# Reading a minibinder interface on an ABM domain protein

The binder covers a surface where helices meet a loop and an exposed strand. Leucines, prolines and an isoleucine provide nonpolar footing, with acidic side chains nearby. This surface belongs to an ABM domain-containing protein from unclassified candidate division NC10, and the sequence shown may be just one domain of it.

Target: MTEPLTVIARARAKPGKESALEAALQALLLPTHQEPGCLFYALHRCNDIPGQFVTYERWASREALDAHLASVHVQALLSKLDALLAEPPEIVTYSVVSGGLPEKMRIG

Starting minibinder, 82 residues: DDDDDDDESFAKNREIFLDLKEEYKELYEKADSSKRRKIAAFADAVRLLFRGFRAAEKKGNPELAGLIIRFLERILERIKAQ

Folding the sequences together gives this model.
Amino acid sequence: MTEPLTVIARARAKPGKESALEAALQALLLPTHQEPGCLFYALHRCNDIPGQFVTYERWASREALDAHLASVHVQALLSKLDALLAEPPEIVTYSVVSGGLPEKMRIG
Amino acid sequence: DDDDDDDESFAKNREIFLDLKEEYKELYEKADSSKRRKIAAFADAVRLLFRGFRAAEKKGNPELAGLIIRFLERILERIKAQ
């Protein structure tokens, strides 16, 4: 049994490409939610920086995340992102630190 | 010969991928502590892309492998520009 992963992925659009980037990221939501290893996946728009987005994600395992990256829907996204992103995306994995009230720490 | 064989595309992609992987490691090893922190900001993205390349090879998806190489190249370009 493998440990779940939290992933926070950040992307920033080229000037003038903000709506196109949002649409491309939004189109990934439903196919990603259908992956058996996807525990949580939600797109967020930065309130203060136009064209900056994050996805807050939970994956059942590293193997689940690897399968996601190899999926046809991620392949389609990657082909669009090269033209839309101002810089390479930042993708960071995290583990939950224990403590606090469990109901305030659960995701999804 | 108009055959663009997937096996031949993977051989080219694997050679390029291995070169990029080595270059990333060398940039980190040669960097001072300030530059290492900047390189480390890309570490999880690079690790995920390394995993993605291996998955693309196993699934026989050379187009994804090529796209992953392009993202790795852009990360290295950004690191070198700093």

The binder's second helix crosses the target's strand at I91 to T93 and reaches the helix bearing R62 to A70. Its third helix follows the target from A70 to the loop at P88 and P89.

All structures here are modeled, and every effect on binding is a prediction, not a measurement. Mutations are always in the binder, and each design is compared with the parent sequence, the best one up to that point.

## D44P + L64I + F71S

What happens when D44P, L64I and F71S arrive together? The design underperforms in silico. In the parent, D44 hydrogen-bonds to the backbone of target T93, L64 rests on target A70 and Q75, and F71 covers target L78, L81 and P89. The variant has no reliable placement. Proline can disturb a helix and serine gives up a large nonpolar surface, but the effects cannot be separated.

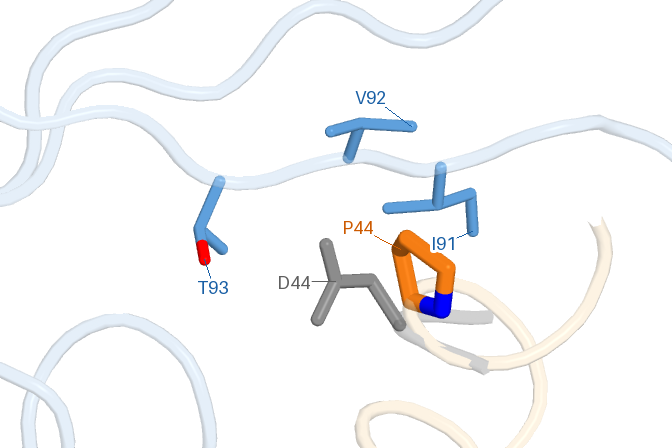
D44P near target I91, V92 and T93, with the variant laid onto the earlier pose and the old side chain gray, the new one orange and target residues blue. In every panel, a dashed line is a polar contact in that particular model; a bond that most other predictions lack is treated as absent in the text.

## D44F

How does D44F fare by itself? It is predicted to weaken binding. Aspartate lies against target V92 while bonding to the T93 backbone. Phenylalanine is bulkier and its ring cannot make that bond, which may explain why the model no longer settles on a binding position.

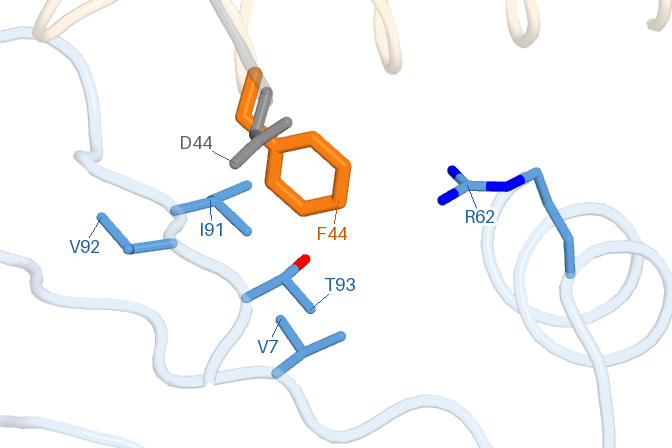
D44F with target V7, R62, I91, V92 and T93.

## L48F + L64Q

Does L48F + L64Q change the prediction? Yes, the pair is predicted to bind worse. Binder L48 normally nestles against target L65 and I91, and L64 against target A70 and Q75. With an aromatic ring at one site and a polar amide at the other, the docking becomes uncertain. Either mutation could be responsible.

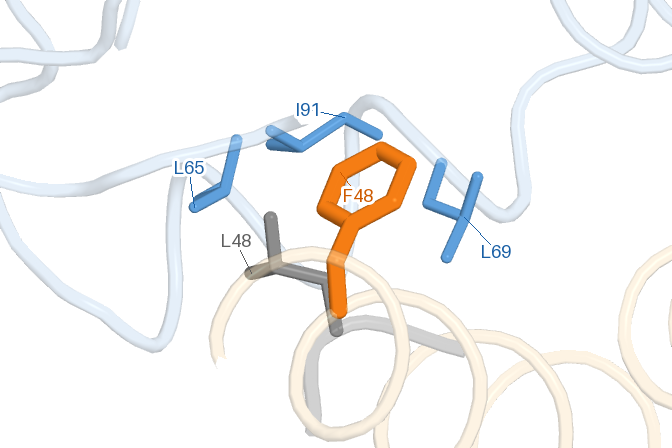
L48F beside target L65, L69 and I91, with the variant overlaid on the earlier pose.

## L48I + A55Q + F71K

What comes of L48I + A55Q + F71K? This combination underperforms in silico, and its placement is unresolved. Isoleucine reshapes the side chain facing target L65 and I91, glutamine enlarges one that only grazes target A70, and lysine brings charge to the patch at target L78, L81 and P89. Each is a plausible cost, though none is isolated.

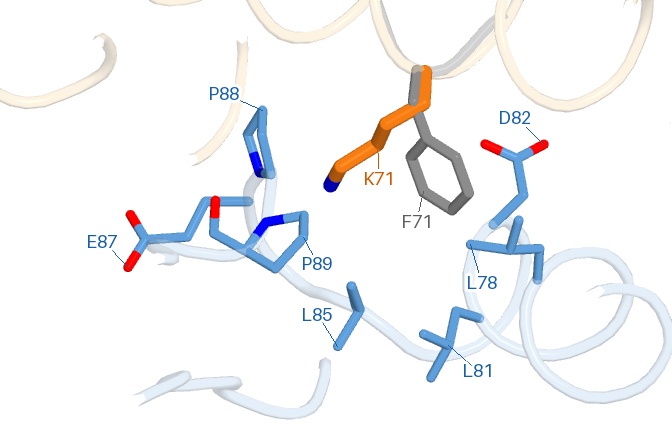
F71K among target L78, L81, D82 and P89, with the variant overlaid on the earlier pose.

## F71E

What does F71E do alone? Binding is predicted to weaken, and no dependable complex emerges. The parent's ring sits on nonpolar target L78, L81 and P89. Glutamate would probably have to shed water there without a compensating partner, and target D82 adds a like charge nearby.

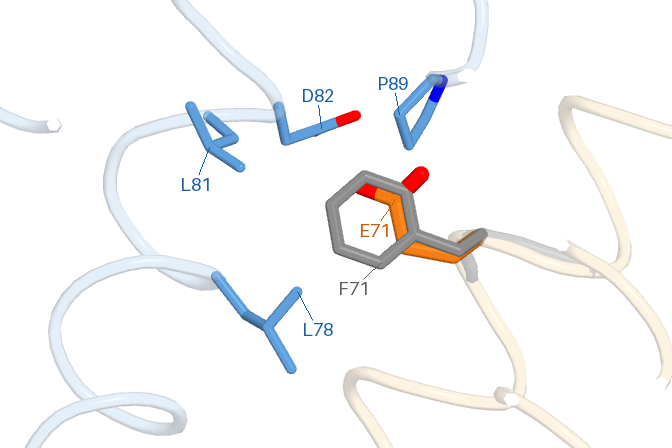
F71E near target L78, L81, D82 and P89, with the variant overlaid on the earlier pose.

## L49K

How does the design respond to L49K? It is predicted to bind worse. Leucine only brushes target L69, and the lysine variant cannot be placed with confidence. So light a contact does not explain the result, though a charge may sit poorly in nonpolar surroundings.

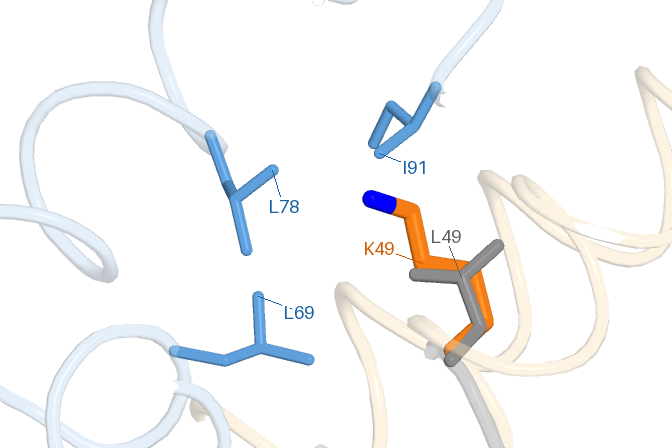
L49K near target L69, L78 and I91, with the variant overlaid on the earlier pose.

## N61L

What is the effect of N61L? Predicted binding is about the same, and the parent stays. N61, in a binder loop, hydrogen-bonds to target Q75, which leucine's side chain cannot do. The bond may contribute little here, although the variant's uncertain placement limits that inference.

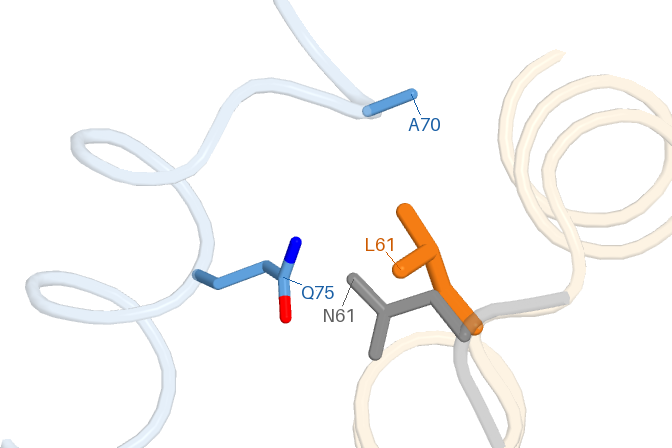
N61L with target A70 and Q75.

## A41R + R74F

Where does A41R + R74F lead? The design outperforms its parent in silico. A41 has no consistent target contact, whereas R41 comes near target R10, a like charge. Position 74 trades a salt bridge with target D82 for packing against target E87 and P88. Elsewhere, binder D44 adds a hydrogen bond to target T93, and binder L48 reaches target L69.

An aromatic ring suits proline's nonpolar surface, but neither mutation can take sole credit. Both enter the parent sequence.

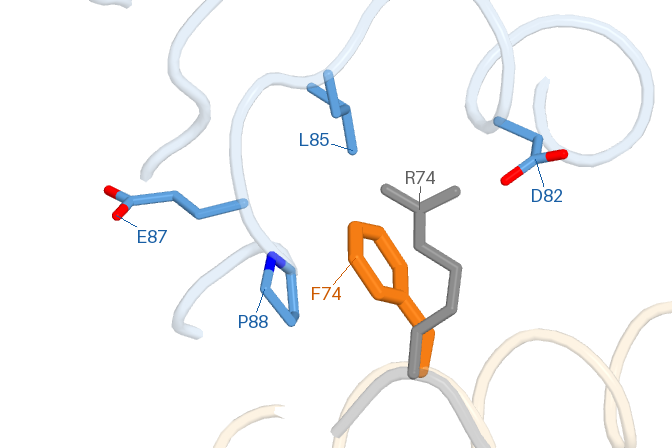
R74F with target D82, L85, E87 and P88.

## D44L

On this parent, what does D44L do? It is predicted to weaken binding, leaving the binder's position unclear. D44 now lies against target V92 and T93 and hydrogen-bonds to the latter. Leucine, like phenylalanine, offers only a nonpolar side chain, suggesting that this site needs a polar partner.

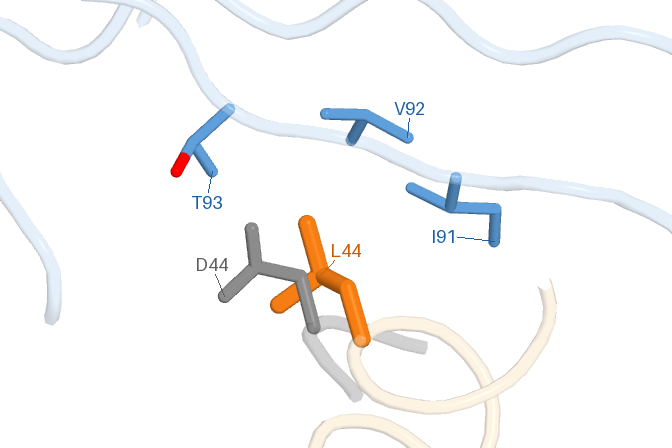
D44L with target I91, V92 and T93.

## G52I

How does G52I turn out? It is predicted to bind far worse. Glycine makes only glancing contact with target L69, and with isoleucine no trustworthy arrangement is found. A branched side chain may crowd a place where the binder's helix passes close to the target.

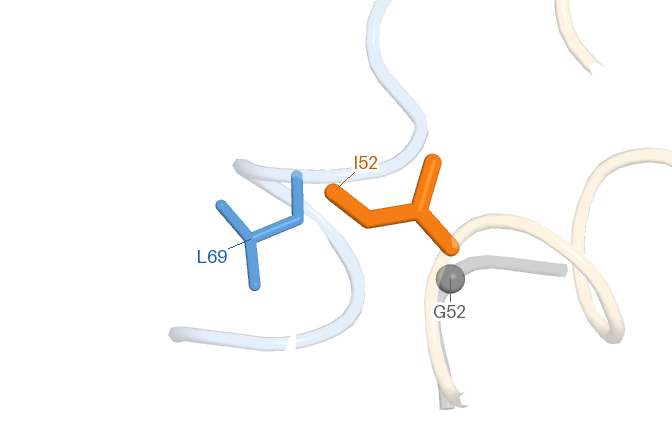
G52I beside target L69.

## L64Q

What happens with L64Q on its own? The design underperforms by a wide margin in silico and has no well-defined docking. Leucine lies against target A70 and Q75. Glutamine is similar in size but prefers water, so nonpolar contact probably helps seat the start of the third helix.

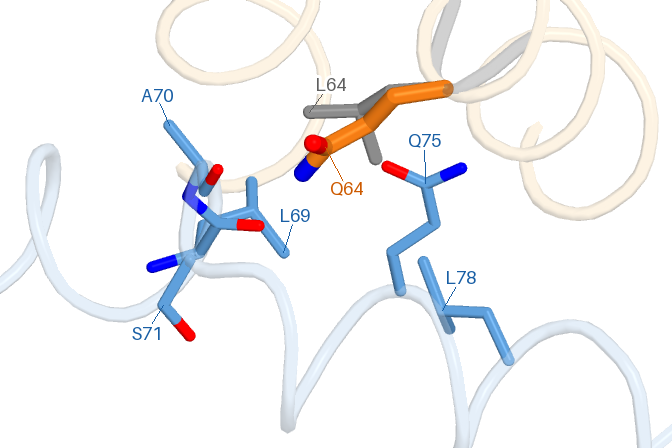
L64Q near target L69, A70, Q75 and L78, with the variant overlaid on the earlier pose.

## A45T

What does A45T do to the prediction? It is predicted to strengthen binding greatly. Alanine already touches target I91 and shares a backbone-to-backbone hydrogen bond with it. Threonine keeps both and adds a side-chain hydrogen bond to the I91 backbone. Its hydroxyl likely satisfies the exposed strand edge while its methyl group preserves packing.

Binder R41 also settles against target E90, L48 reaches target T93, and K59 bonds to the backbone of target A70. A45T joins the parent sequence.

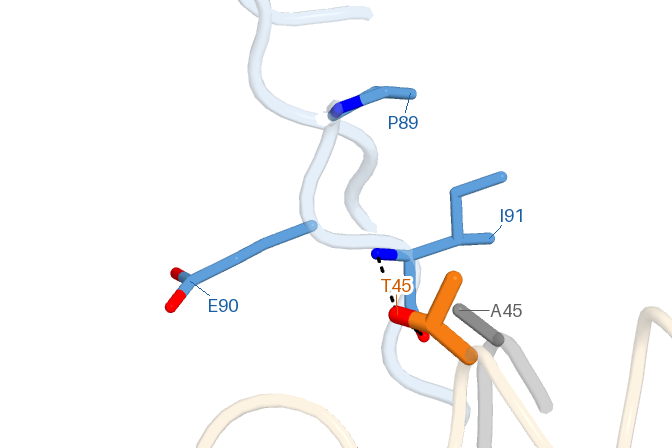
A45T with target P89, E90 and I91.

## G52I

With T45 in place, how does G52I fare? It underperforms in silico. Isoleucine now presses against target L69, which glycine hardly reaches, but binder T45 loses its packing on target I91. Added bulk may gain a local contact by disturbing the fit along the strand.

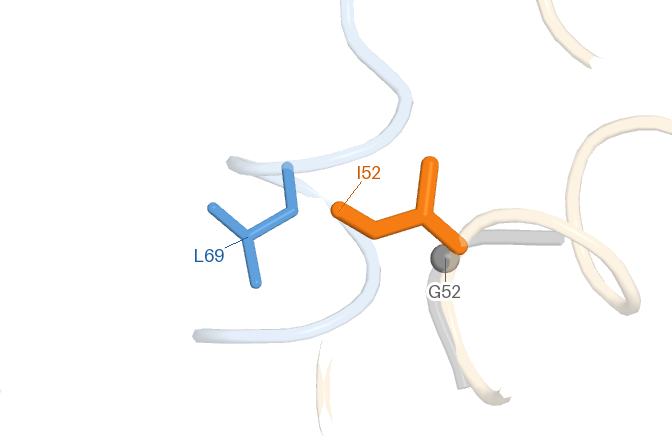
G52I next to target L69.

## R51M + N61T

What follows from R51M + N61T? The design is predicted to bind worse. R51 forms a salt bridge with target D66, despite lying near positively charged target R62. Methionine instead rests on target D66, L69 and A70, while T61 gives up the hydrogen bond to target Q75.

The binder also shifts. Its D44 leaves target V92 for I91, pairing with target R62 but approaching the like charge of D66. Binder R41 loses packing against target E90, as does F42 against target P88. The lost polar contacts may help set the binder's position, though their roles cannot be separated.

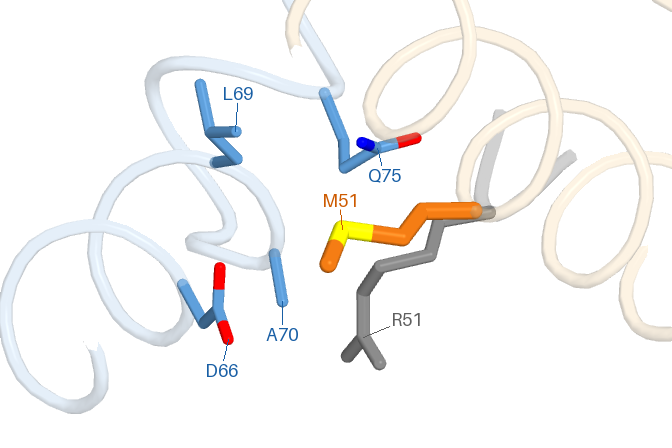
R51M with target D66, L69, A70 and Q75, with the old binder laid onto the new pose.

## T45S + F71V + R78Y

How does T45S + F71V + R78Y compare? Predicted binding is essentially unchanged, so the parent is kept. S45 bonds to the backbone of target P89 and I91 but loses threonine's packing on I91. V71 retains target P89 while releasing L78 and L81. Y78 replaces a salt bridge to target E87 with packing on E87 and keeps touching P88.

Binder R41 now pairs with target E87, while F74 loses target L85. Gains and losses may cancel.

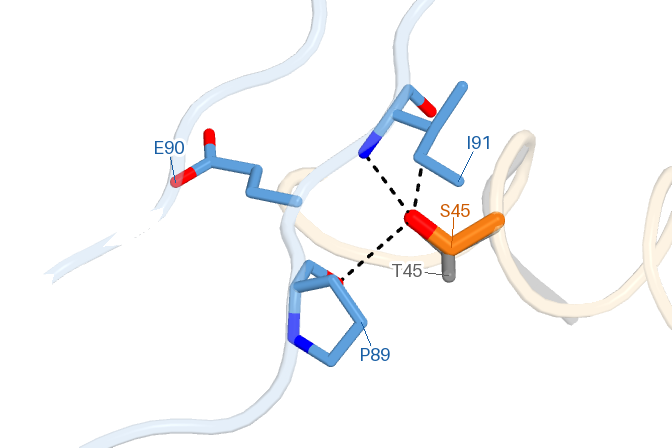
T45S with target P89, E90 and I91.

## R41Q

What does R41Q bring? Weaker binding is predicted. Arginine lies along target E90 and forms a salt bridge with it, whereas glutamine manages only a hydrogen bond. The charge pair and packing appear to outweigh any repulsion from target R10.

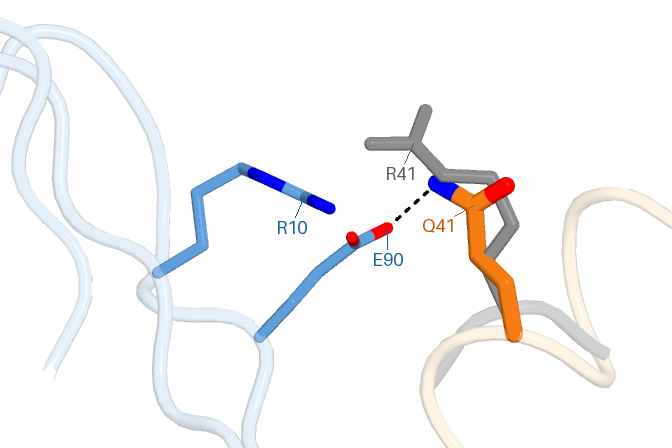
R41Q with target R10 and E90.

## K59L + F71V + R78W

What is the result of K59L + F71V + R78W? The design outperforms the parent in silico. L59 scarcely reaches target A70, where lysine both packs and bonds to the backbone. V71 keeps only target P89 of phenylalanine's partners. W78 spreads over target E87 and P88, giving up arginine's salt bridge to E87, which binder R41 takes over.

Tryptophan's broad ring may suit this loop, but no design isolates its contribution. All three mutations are carried forward.

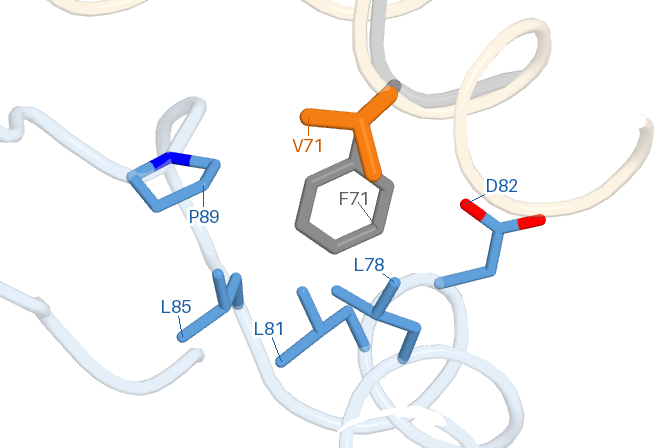
F71V with target L78, L81, D82, L85 and P89.

## G52I + R70K + I75T

How does G52I + R70K + I75T perform? It is predicted to weaken binding. I52 extends beyond glycine's faint contact to press on target D66 and L69. K70 loses arginine's salt bridge with target D82, and T75 still touches target P88, as isoleucine does. Binder N61 also loses its bond to target Q75. Crowding at position 52 would fit the earlier results, but the other mutations may contribute.

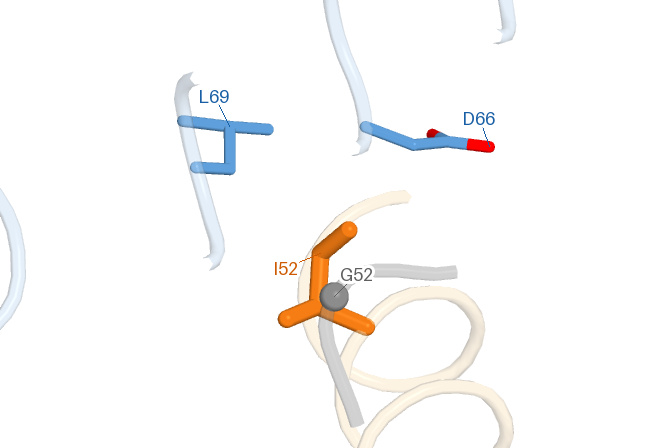
G52I with target D66 and L69.

## The resulting binder

The best design overall carries A41R + A45T + K59L + F71V + R74F + R78W. It is predicted to bind far better than the starting sequence, and its interface is modeled with confidence.

Final sequence: DDDDDDDESFAKNREIFLDLKEEYKELYEKADSSKRRKIARFADTVRLLFRGFRAAEKLGNPELAGLIIRVLEFILEWIKAQ

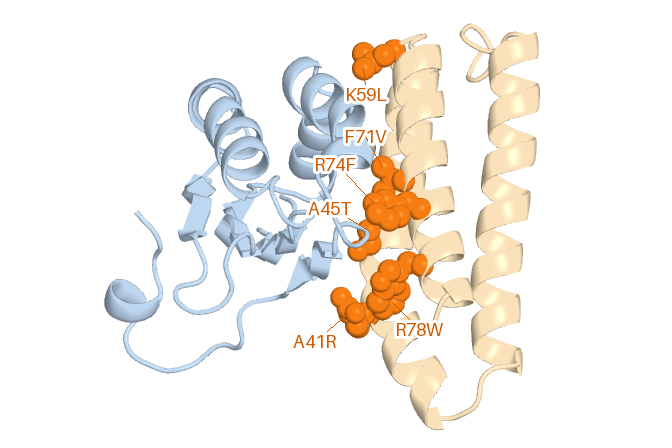
The whole final complex, with the target pale blue, the binder pale orange and side chains that differ from the start as orange spheres.

## What this target wants

Along the target's strand, the predictions favor specific polar partners: binder R41 for target E90 and E87, D44 for target T93, and T45 for the backbone and side chain of target I91.

Across the target's helices, they favor nonpolar contact, with binder L48 on target L65 and L69, L64 on target A70 and Q75, and L67 on target L78 and S79. The salt bridges from binder R51 to target D66 and from R70 to target D82 persist, although neither is tested alone.

At the target's loop, the favored design places binder F74 and W78 on target E87 and P88, supported by F42 and I75, with V71 on target P89. These aromatic mutations are supported only in combinations. Position 71 appears to need nonpolar character but can do without a ring.

The predictions argue against nonpolar replacements for binder D44, glutamine at 41 or 64, lysine at 49, glutamate at 71, and isoleucine at 52, where glycine's lack of a side chain seems to preserve the fit.